A minibinder against an Escherichia coli polysialyltransferase

The surface covered by this binder was formed by helices and their neighboring loops, with aliphatic and aromatic side chains lying among polar and charged ones. It belonged to an alpha-2,8-polysialyltransferase family protein from Escherichia coli.

Target sequence: SVKSSTRIENVIHKYSITRDDIIYANQKYLIEHTLFADSLISILLRIDKPDNARIFIKPHPKEPKKNINAIQKAIKKAKCRDIILITEPDFLIEPVIKKAKIKHLIGLTSSSLVYAPLVSKRCQSYSIAPLMIKLCDNDKSQKGINTLRLHFDILKNFDNVKILSDDITSPSLHDKRIFLGE

Starting minibinder, 73 residues: NDPNSPYSYKNMKKTIKKIVKDYAAAGKSEDEIRQGIKFALMFFIHQNDGDSPEVVKQLKELIAYGEKLIAEQ

Structure prediction before any mutation:
Amino acid sequence: SVKSSTRIENVIHKYSITRDDIIYANQKYLIEHTLFADSLISILLRIDKPDNARIFIKPHPKEPKKNINAIQKAIKKAKCRDIILITEPDFLIEPVIKKAKIKHLIGLTSSSLVYAPLVSKRCQSYSIAPLMIKLCDNDKSQKGINTLRLHFDILKNFDNVKILSDDITSPSLHDKRIFLGE
Amino acid sequence: NDPNSPYSYKNMKKTIKKIVKDYAAAGKSEDEIRQGIKFALMFFIHQNDGDSPEVVKQLKELIAYGEKLIAEQ
Repeated sequence: SVKSSTRIENVIHKYSITRDDIIYANQKYLIEHTLFADSLISILLRIDKPDNARIFIKPHPKEPKKNINAIQKAIKKAKCRDIILITEPDFLIEPVIKKAKIKHLIGLTSSSLVYAPLVSKRCQSYSIAPLMIKLCDNDKSQKGINTLRLHFDILKNFDNVKILSDDITSPSLHDKRIFLGE
Repeated sequence: NDPNSPYSYKNMKKTIKKIVKDYAAAGKSEDEIRQGIKFALMFFIHQNDGDSPEVVKQLKELIAYGEKLIAEQ
């Protein structure tokens, strides 16, 4: 507990995480790593947020190096300065959310999406699994997509997780923005 | 990765069975029972390598088991 608390404070300090920042908790699926990474970054770029807010990507604890490299390459290719990969491999996200007073947690189907609003009432959780499924659906990734669908079918029934998906009533081209609630 | 956790694969059927039994005894609806099972399944996925073929197979078996028990109520 004391060792875990110290690690959490060190992560918050190193990255200067504030309550205006957004955290994305990544998960592993059998989806081609370049397609996954490019799709992820394209979705995260659509998130409407204050100009000085950043999106921190927390890798899965067992994230393969090839996945990390693909995410870094996708960030560089997008030339975005406000999406940042956390390099620390192993820490609990819920204490970071609580201590840094994070308002928005994004993920695919992570159990953290369910638990974060329970440990911190100010935090709203969002799943982008439908968006990822749409962008990553191809023959070579079907096993990974099917697993993601299976996990999503379980997750979507929790009232404290908001599902982000494309909607034909979404605003125009500038309006491809994804709005997080208050 | 505690093999004695109630959410380990070894123990998941017992955990699901206990949820169904306890919730039904408390007068919970089928939807409430399913919610309890889903909470346990999320722990199972989190504590295991959820995207591995073996865990995916185990998850499908556990989902089917939960539905079988609900139908028997």

The binder's second helix lay across target residues S111, V114, Y115, H151, I154, N157 and F158. The following loop reached the target's K28 and Y29, and the third helix met its T147 and L150. All structures and outcomes here came from computational prediction, and none was measured at the bench. Each round made one mutation in the best design so far and was judged against that design.

The first round made D49→N in the binder's loop, and predicted affinity was lower. The aspartate had formed a salt bridge with target K28, whereas the variant could not be placed reliably on the target. Asparagine has nearly the same shape but is neutral, which suggested that the charge mattered.

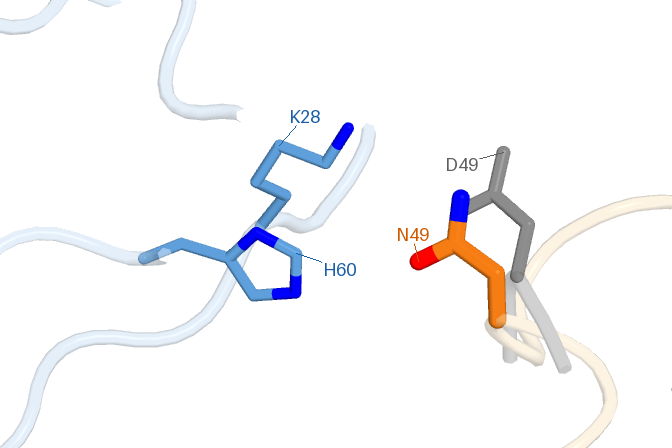
D49→N near target K28 and H60, with the old side chain in gray, the new one in orange and target residues in blue. Only one of the repeated predictions is pictured each time, with dashes for its possible hydrogen bonds; the text goes by what most predictions agree on, which may be fewer bonds.

With M42→T, in the second helix, the design was predicted to bind worse. Methionine had rested against target S111, I154 and F158, and no dependable binding mode emerged with threonine. A short, branched, polar side chain probably could not span this largely hydrophobic patch.

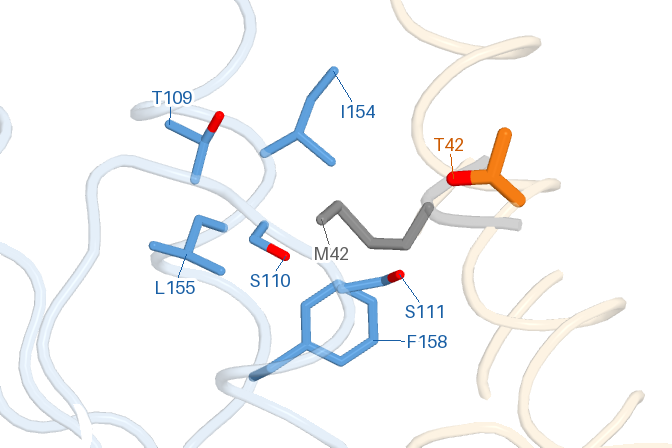
M42→T with target T109, S110, S111, I154, L155 and F158.

F39→Y, in the same helix, left predicted affinity about the same and was not kept. Phenylalanine had contacted target V114, Y115 and F158, while tyrosine retained only F158, and binder Q35 lost its hydrogen bond to the backbone of target N157. The contacts did not explain why these losses were tolerated.

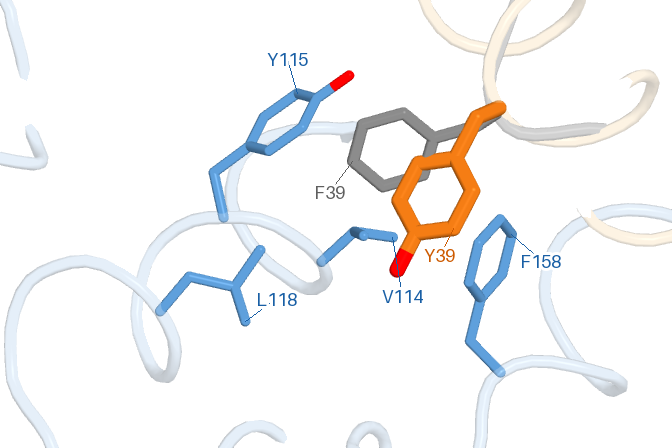
F39→Y with target V114, Y115, L118 and F158.

The next round, G36→A, was computed to be roughly neutral, and glycine stayed. Neither residue touched the target consistently from this second-helix position. Binder K38 lost contact with target F158, at no evident cost.

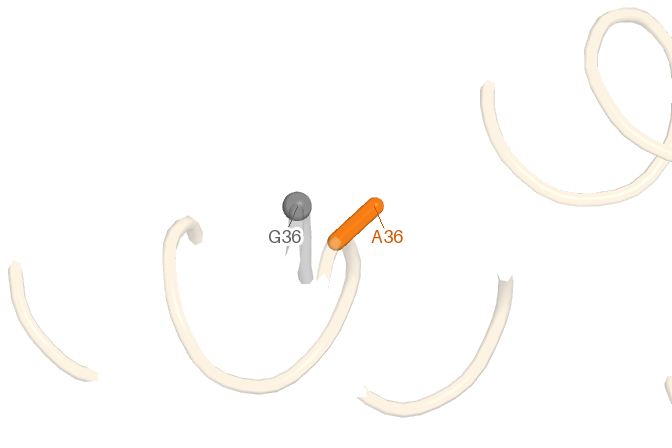
G36→A, with no target residue near enough to be drawn.

V56→A, in the third helix, weakened the modelled interaction. Valine had sat against target T147, and with alanine the binder's position became uncertain. Removing two methyl groups may have left too little side chain to meet the target.

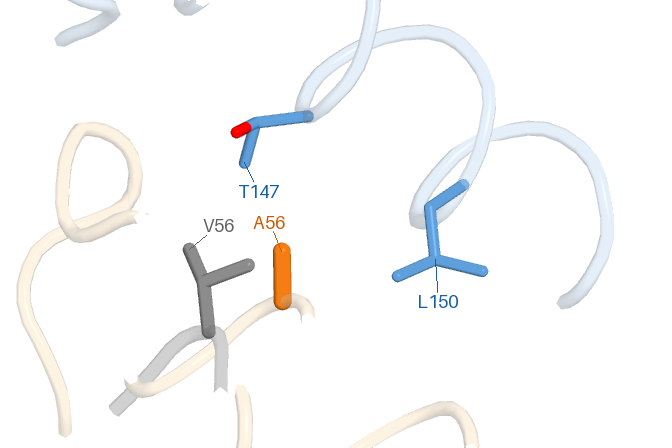
V56→A with target T147 and L150.

H46→L, near the end of the second helix, was computed to be unfavorable. Histidine had lain against target S111, but the leucine variant had no well-defined placement. A plausible reason was that leucine offered no polar partner to the serine hydroxyl.

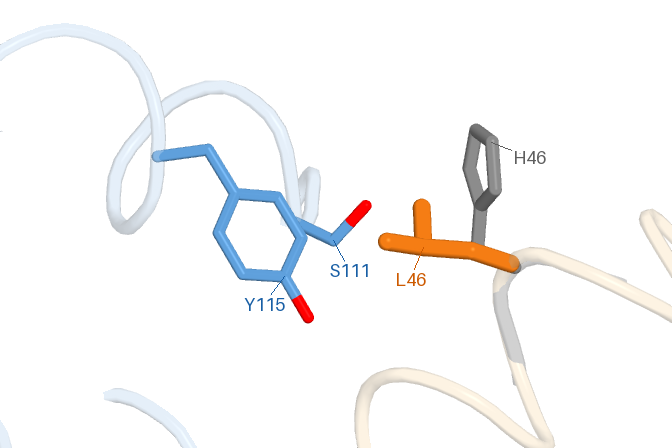
H46→L overlaid on the earlier design's pose, with target S111 and Y115.

At the adjacent position, Q47→E made little difference to predicted affinity. Neither glutamine nor glutamate had a lasting target contact, so the added charge apparently found no partner. The starting sequence remained the best design so far.

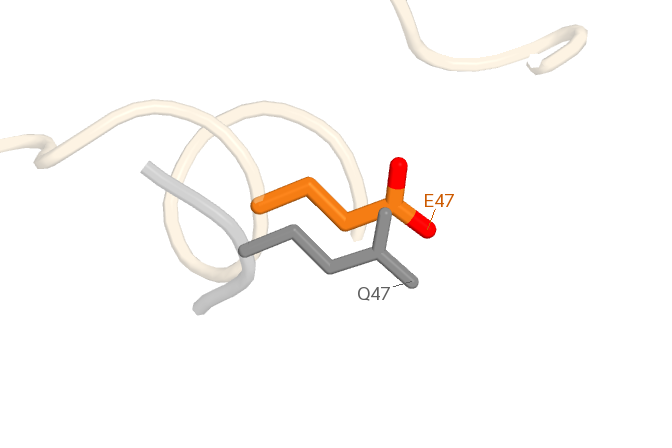
Q47→E, with no target residue within drawing range.

With H46→E, predicted affinity was much higher. Where histidine had simply leaned on target S111, glutamate formed a hydrogen bond to it. A carboxylate is a good acceptor for a hydroxyl, and together with the leucine result this suggested that the site rewarded hydrogen bonding over nonpolar contact. The E46 variant became the best design so far.

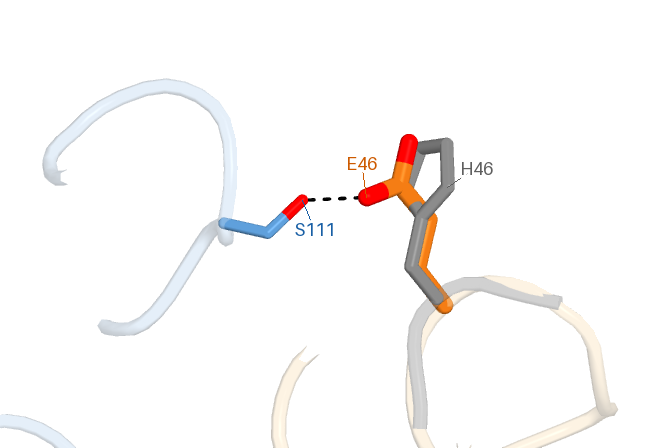
H46→E beside target S111.

L59→Y, in the third helix, made the modelled interaction much weaker. Leucine had fitted against target L150 and I154, whereas tyrosine gave no trustworthy complex. Its rigid ring and hydroxyl were probably too bulky or too polar for this aliphatic surface.

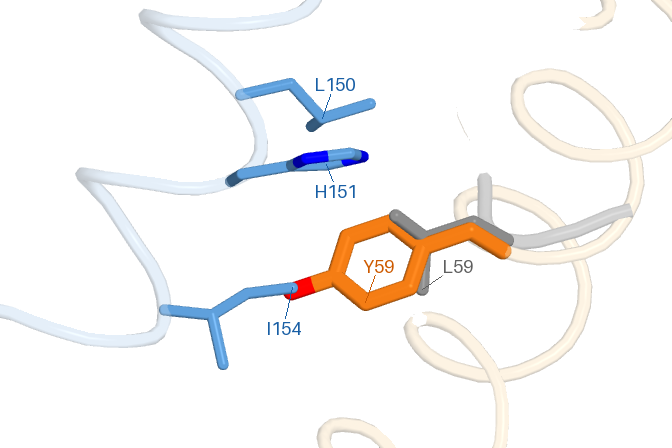
L59→Y overlaid on the earlier design's pose, with target L150, H151 and I154.

After L41→Y, in the second helix, the design was predicted to bind about as well as before. Leucine had only grazed target I154 in the E46 design, and tyrosine made fuller contact with it. There seemed to be room for a ring here but little to gain from one, and leucine was retained.

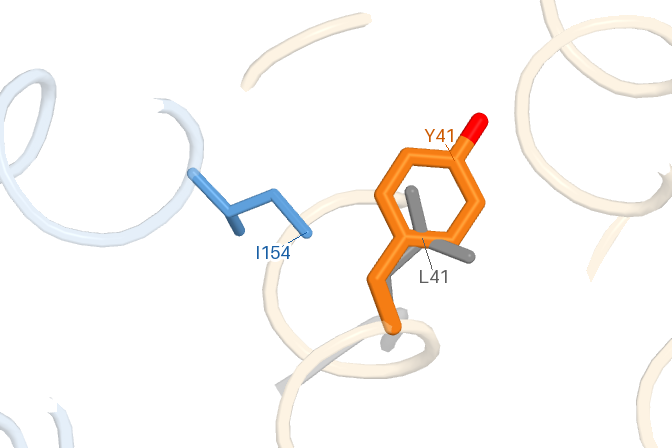
L41→Y beside target I154.

V56→F was computed to be strongly unfavorable. Valine's contact with target T147 gave way to an uncertain arrangement of the two proteins, perhaps because the ring crowded the interface. Since alanine had also lowered predicted affinity, the position appeared to suit an intermediate size.

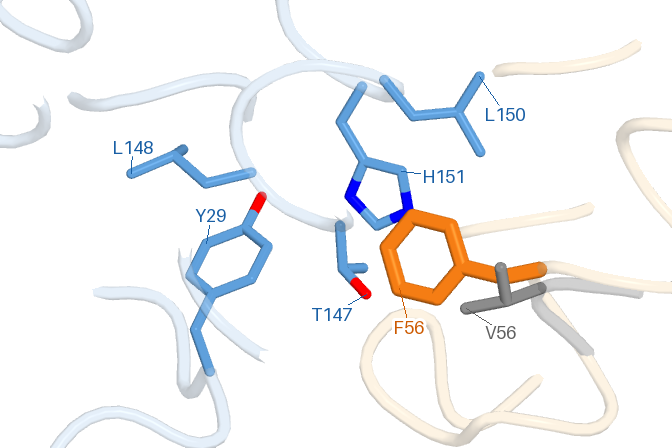
V56→F overlaid on the earlier design's pose, with target Y29, T147, L148, L150 and H151.

In the binder's loop, D49→E lowered predicted affinity. Glutamate preserved the salt bridge to target K28 and also paired with target K62, but binder D51 lost both its salt bridge to K28 and its contact with target Y29. The longer side chain may have gained its new partner at its neighbor's expense. Read alongside the asparagine variant, this implied that both length and charge mattered.

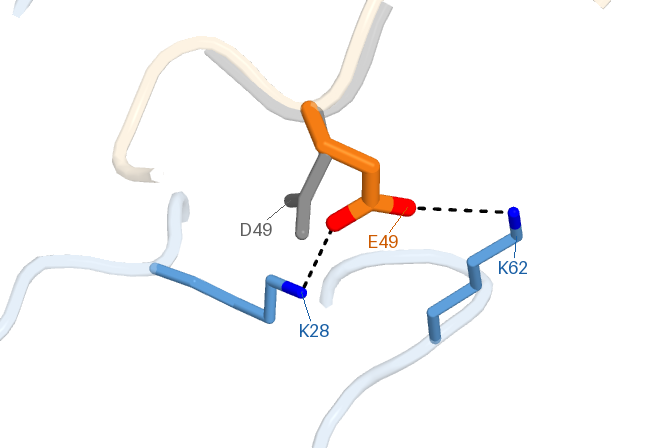
D49→E with target K28 and K62.

The design carrying D51→L, in the same loop, was predicted to bind far worse. Aspartate had nestled against target K28 and Y29 and formed a salt bridge with the lysine. With leucine, the prediction did not settle on a bound arrangement, plausibly because a hydrocarbon could not replace that charge pairing.

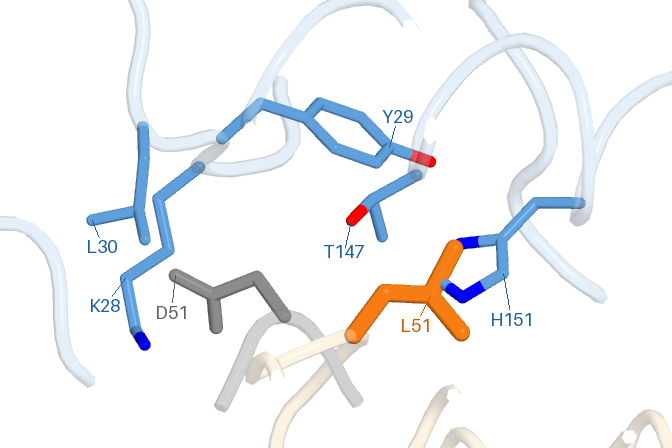
D51→L overlaid on the earlier design's pose, with target K28, Y29, L30, T147 and H151.

D31→K, early in the second helix, strengthened the modelled interaction. Aspartate had made no persistent target contact, while lysine brushed target D159, and binder M42 gained contact with target V114. Exchanging a negative charge for a positive one near an acidic residue probably improved the electrostatic match, even with so light a touch. K31 was carried forward with E46.

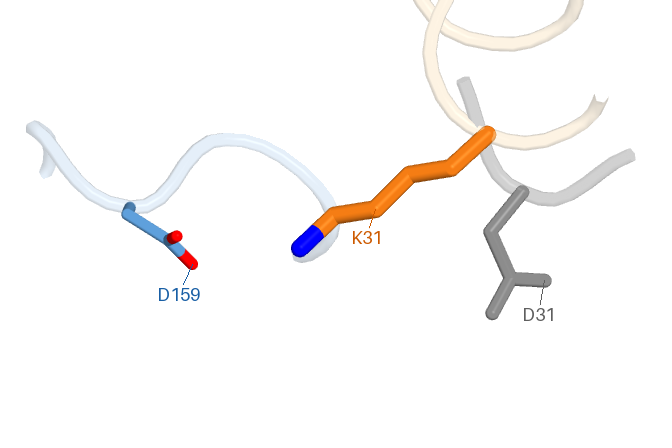
D31→K beside target D159.

Predicted affinity fell with L59→V. Leucine had reached both L150 and I154 on the target, but valine reached only L150. It remained hydrophobic, yet was apparently too short to bridge the patch.

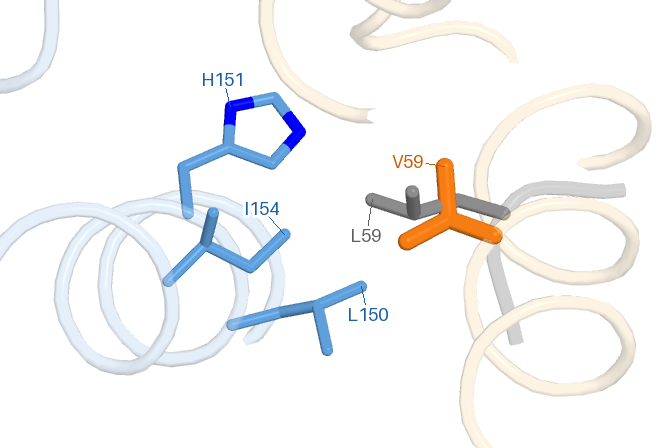
L59→V with target L150, H151 and I154.

L59→Q, at the same position, was computed to be highly unfavorable. In place of leucine's fit against target L150 and I154, there was no reliably docked structure. Glutamine has sufficient length, but its amide would likely be costly to bury among hydrocarbons. The tyrosine, valine and glutamine variants together pointed to a nonpolar side chain of leucine's size.

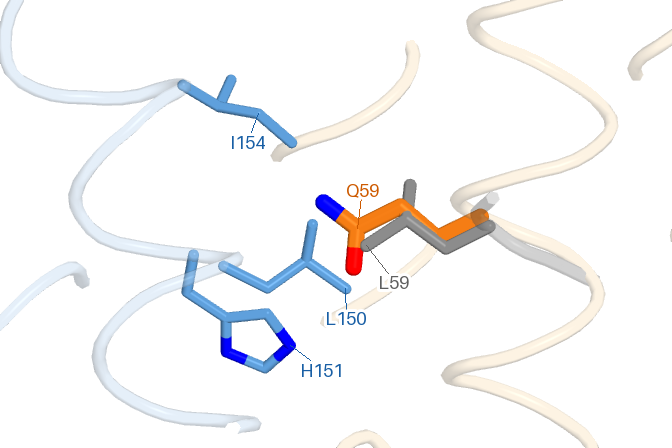
L59→Q overlaid on the earlier design's pose, with target L150, H151 and I154.

With K38→A, in the second helix, the design was predicted to bind far better. Lysine had lain across target I154, N157 and F158, and alanine kept N157 and F158. Elsewhere, binder L41 closed onto target I154 and binder I63 onto target L150 and I154, although binder M42 lost contact with target L155. Removing a long, charged side chain may have let both helices settle more snugly on the hydrophobic surface. The mutation was kept.

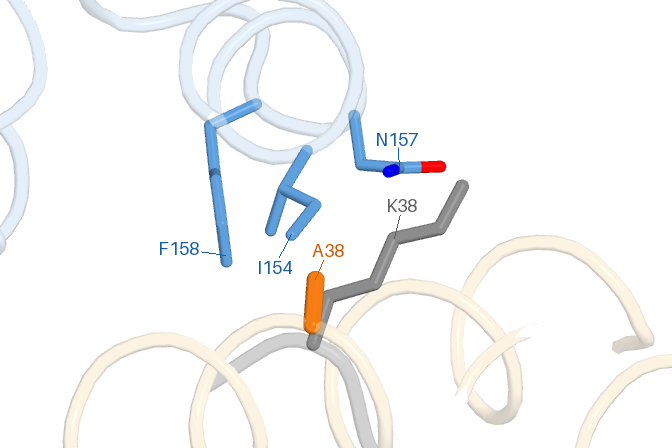
K38→A with target I154, N157 and F158.

The best design overall combined D31→K, K38→A and H46→E. Its interface was modelled with confidence, and its predicted affinity was far higher than that of the start.

Final sequence: NDPNSPYSYKNMKKTIKKIVKDYAAAGKSEKEIRQGIAFALMFFIEQNDGDSPEVVKQLKELIAYGEKLIAEQ

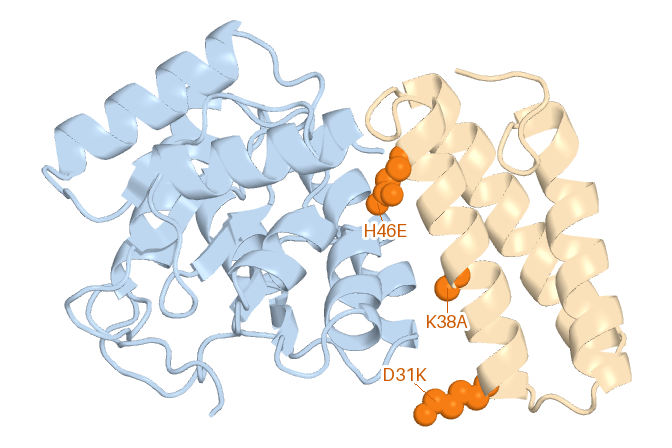
The whole final complex, with the target in pale blue, the binder in pale orange and the side chains from D31→K, K38→A and H46→E as orange spheres.

Against this target, the predictions favored a closely fitted hydrophobic center. The binder needed a long nonpolar side chain at M42 for the patch around target V114, I154 and F158, a valine-sized one at V56 against target T147, and leucine at position 59 across target L150 and I154. Alanine was much preferred to lysine at binder position 38, where it apparently let L41 and I63 join the packing.

Around that center, the predictions favored matched polar partners: a hydrogen-bond acceptor at binder E46 for the hydroxyl and backbone of target S111, short acidic side chains at binder D49 and D51 for target K28, and a positive charge at binder K31, which formed a salt bridge with target D159 in the final model. The mutations tried at binder positions 36, 39, 41 and 47 mattered little. The changes computed to be worth avoiding were removing the loop's negative charges, lengthening D49, placing leucine at 46 or threonine at 42, shrinking or enlarging V56 or L59, and making position 59 polar.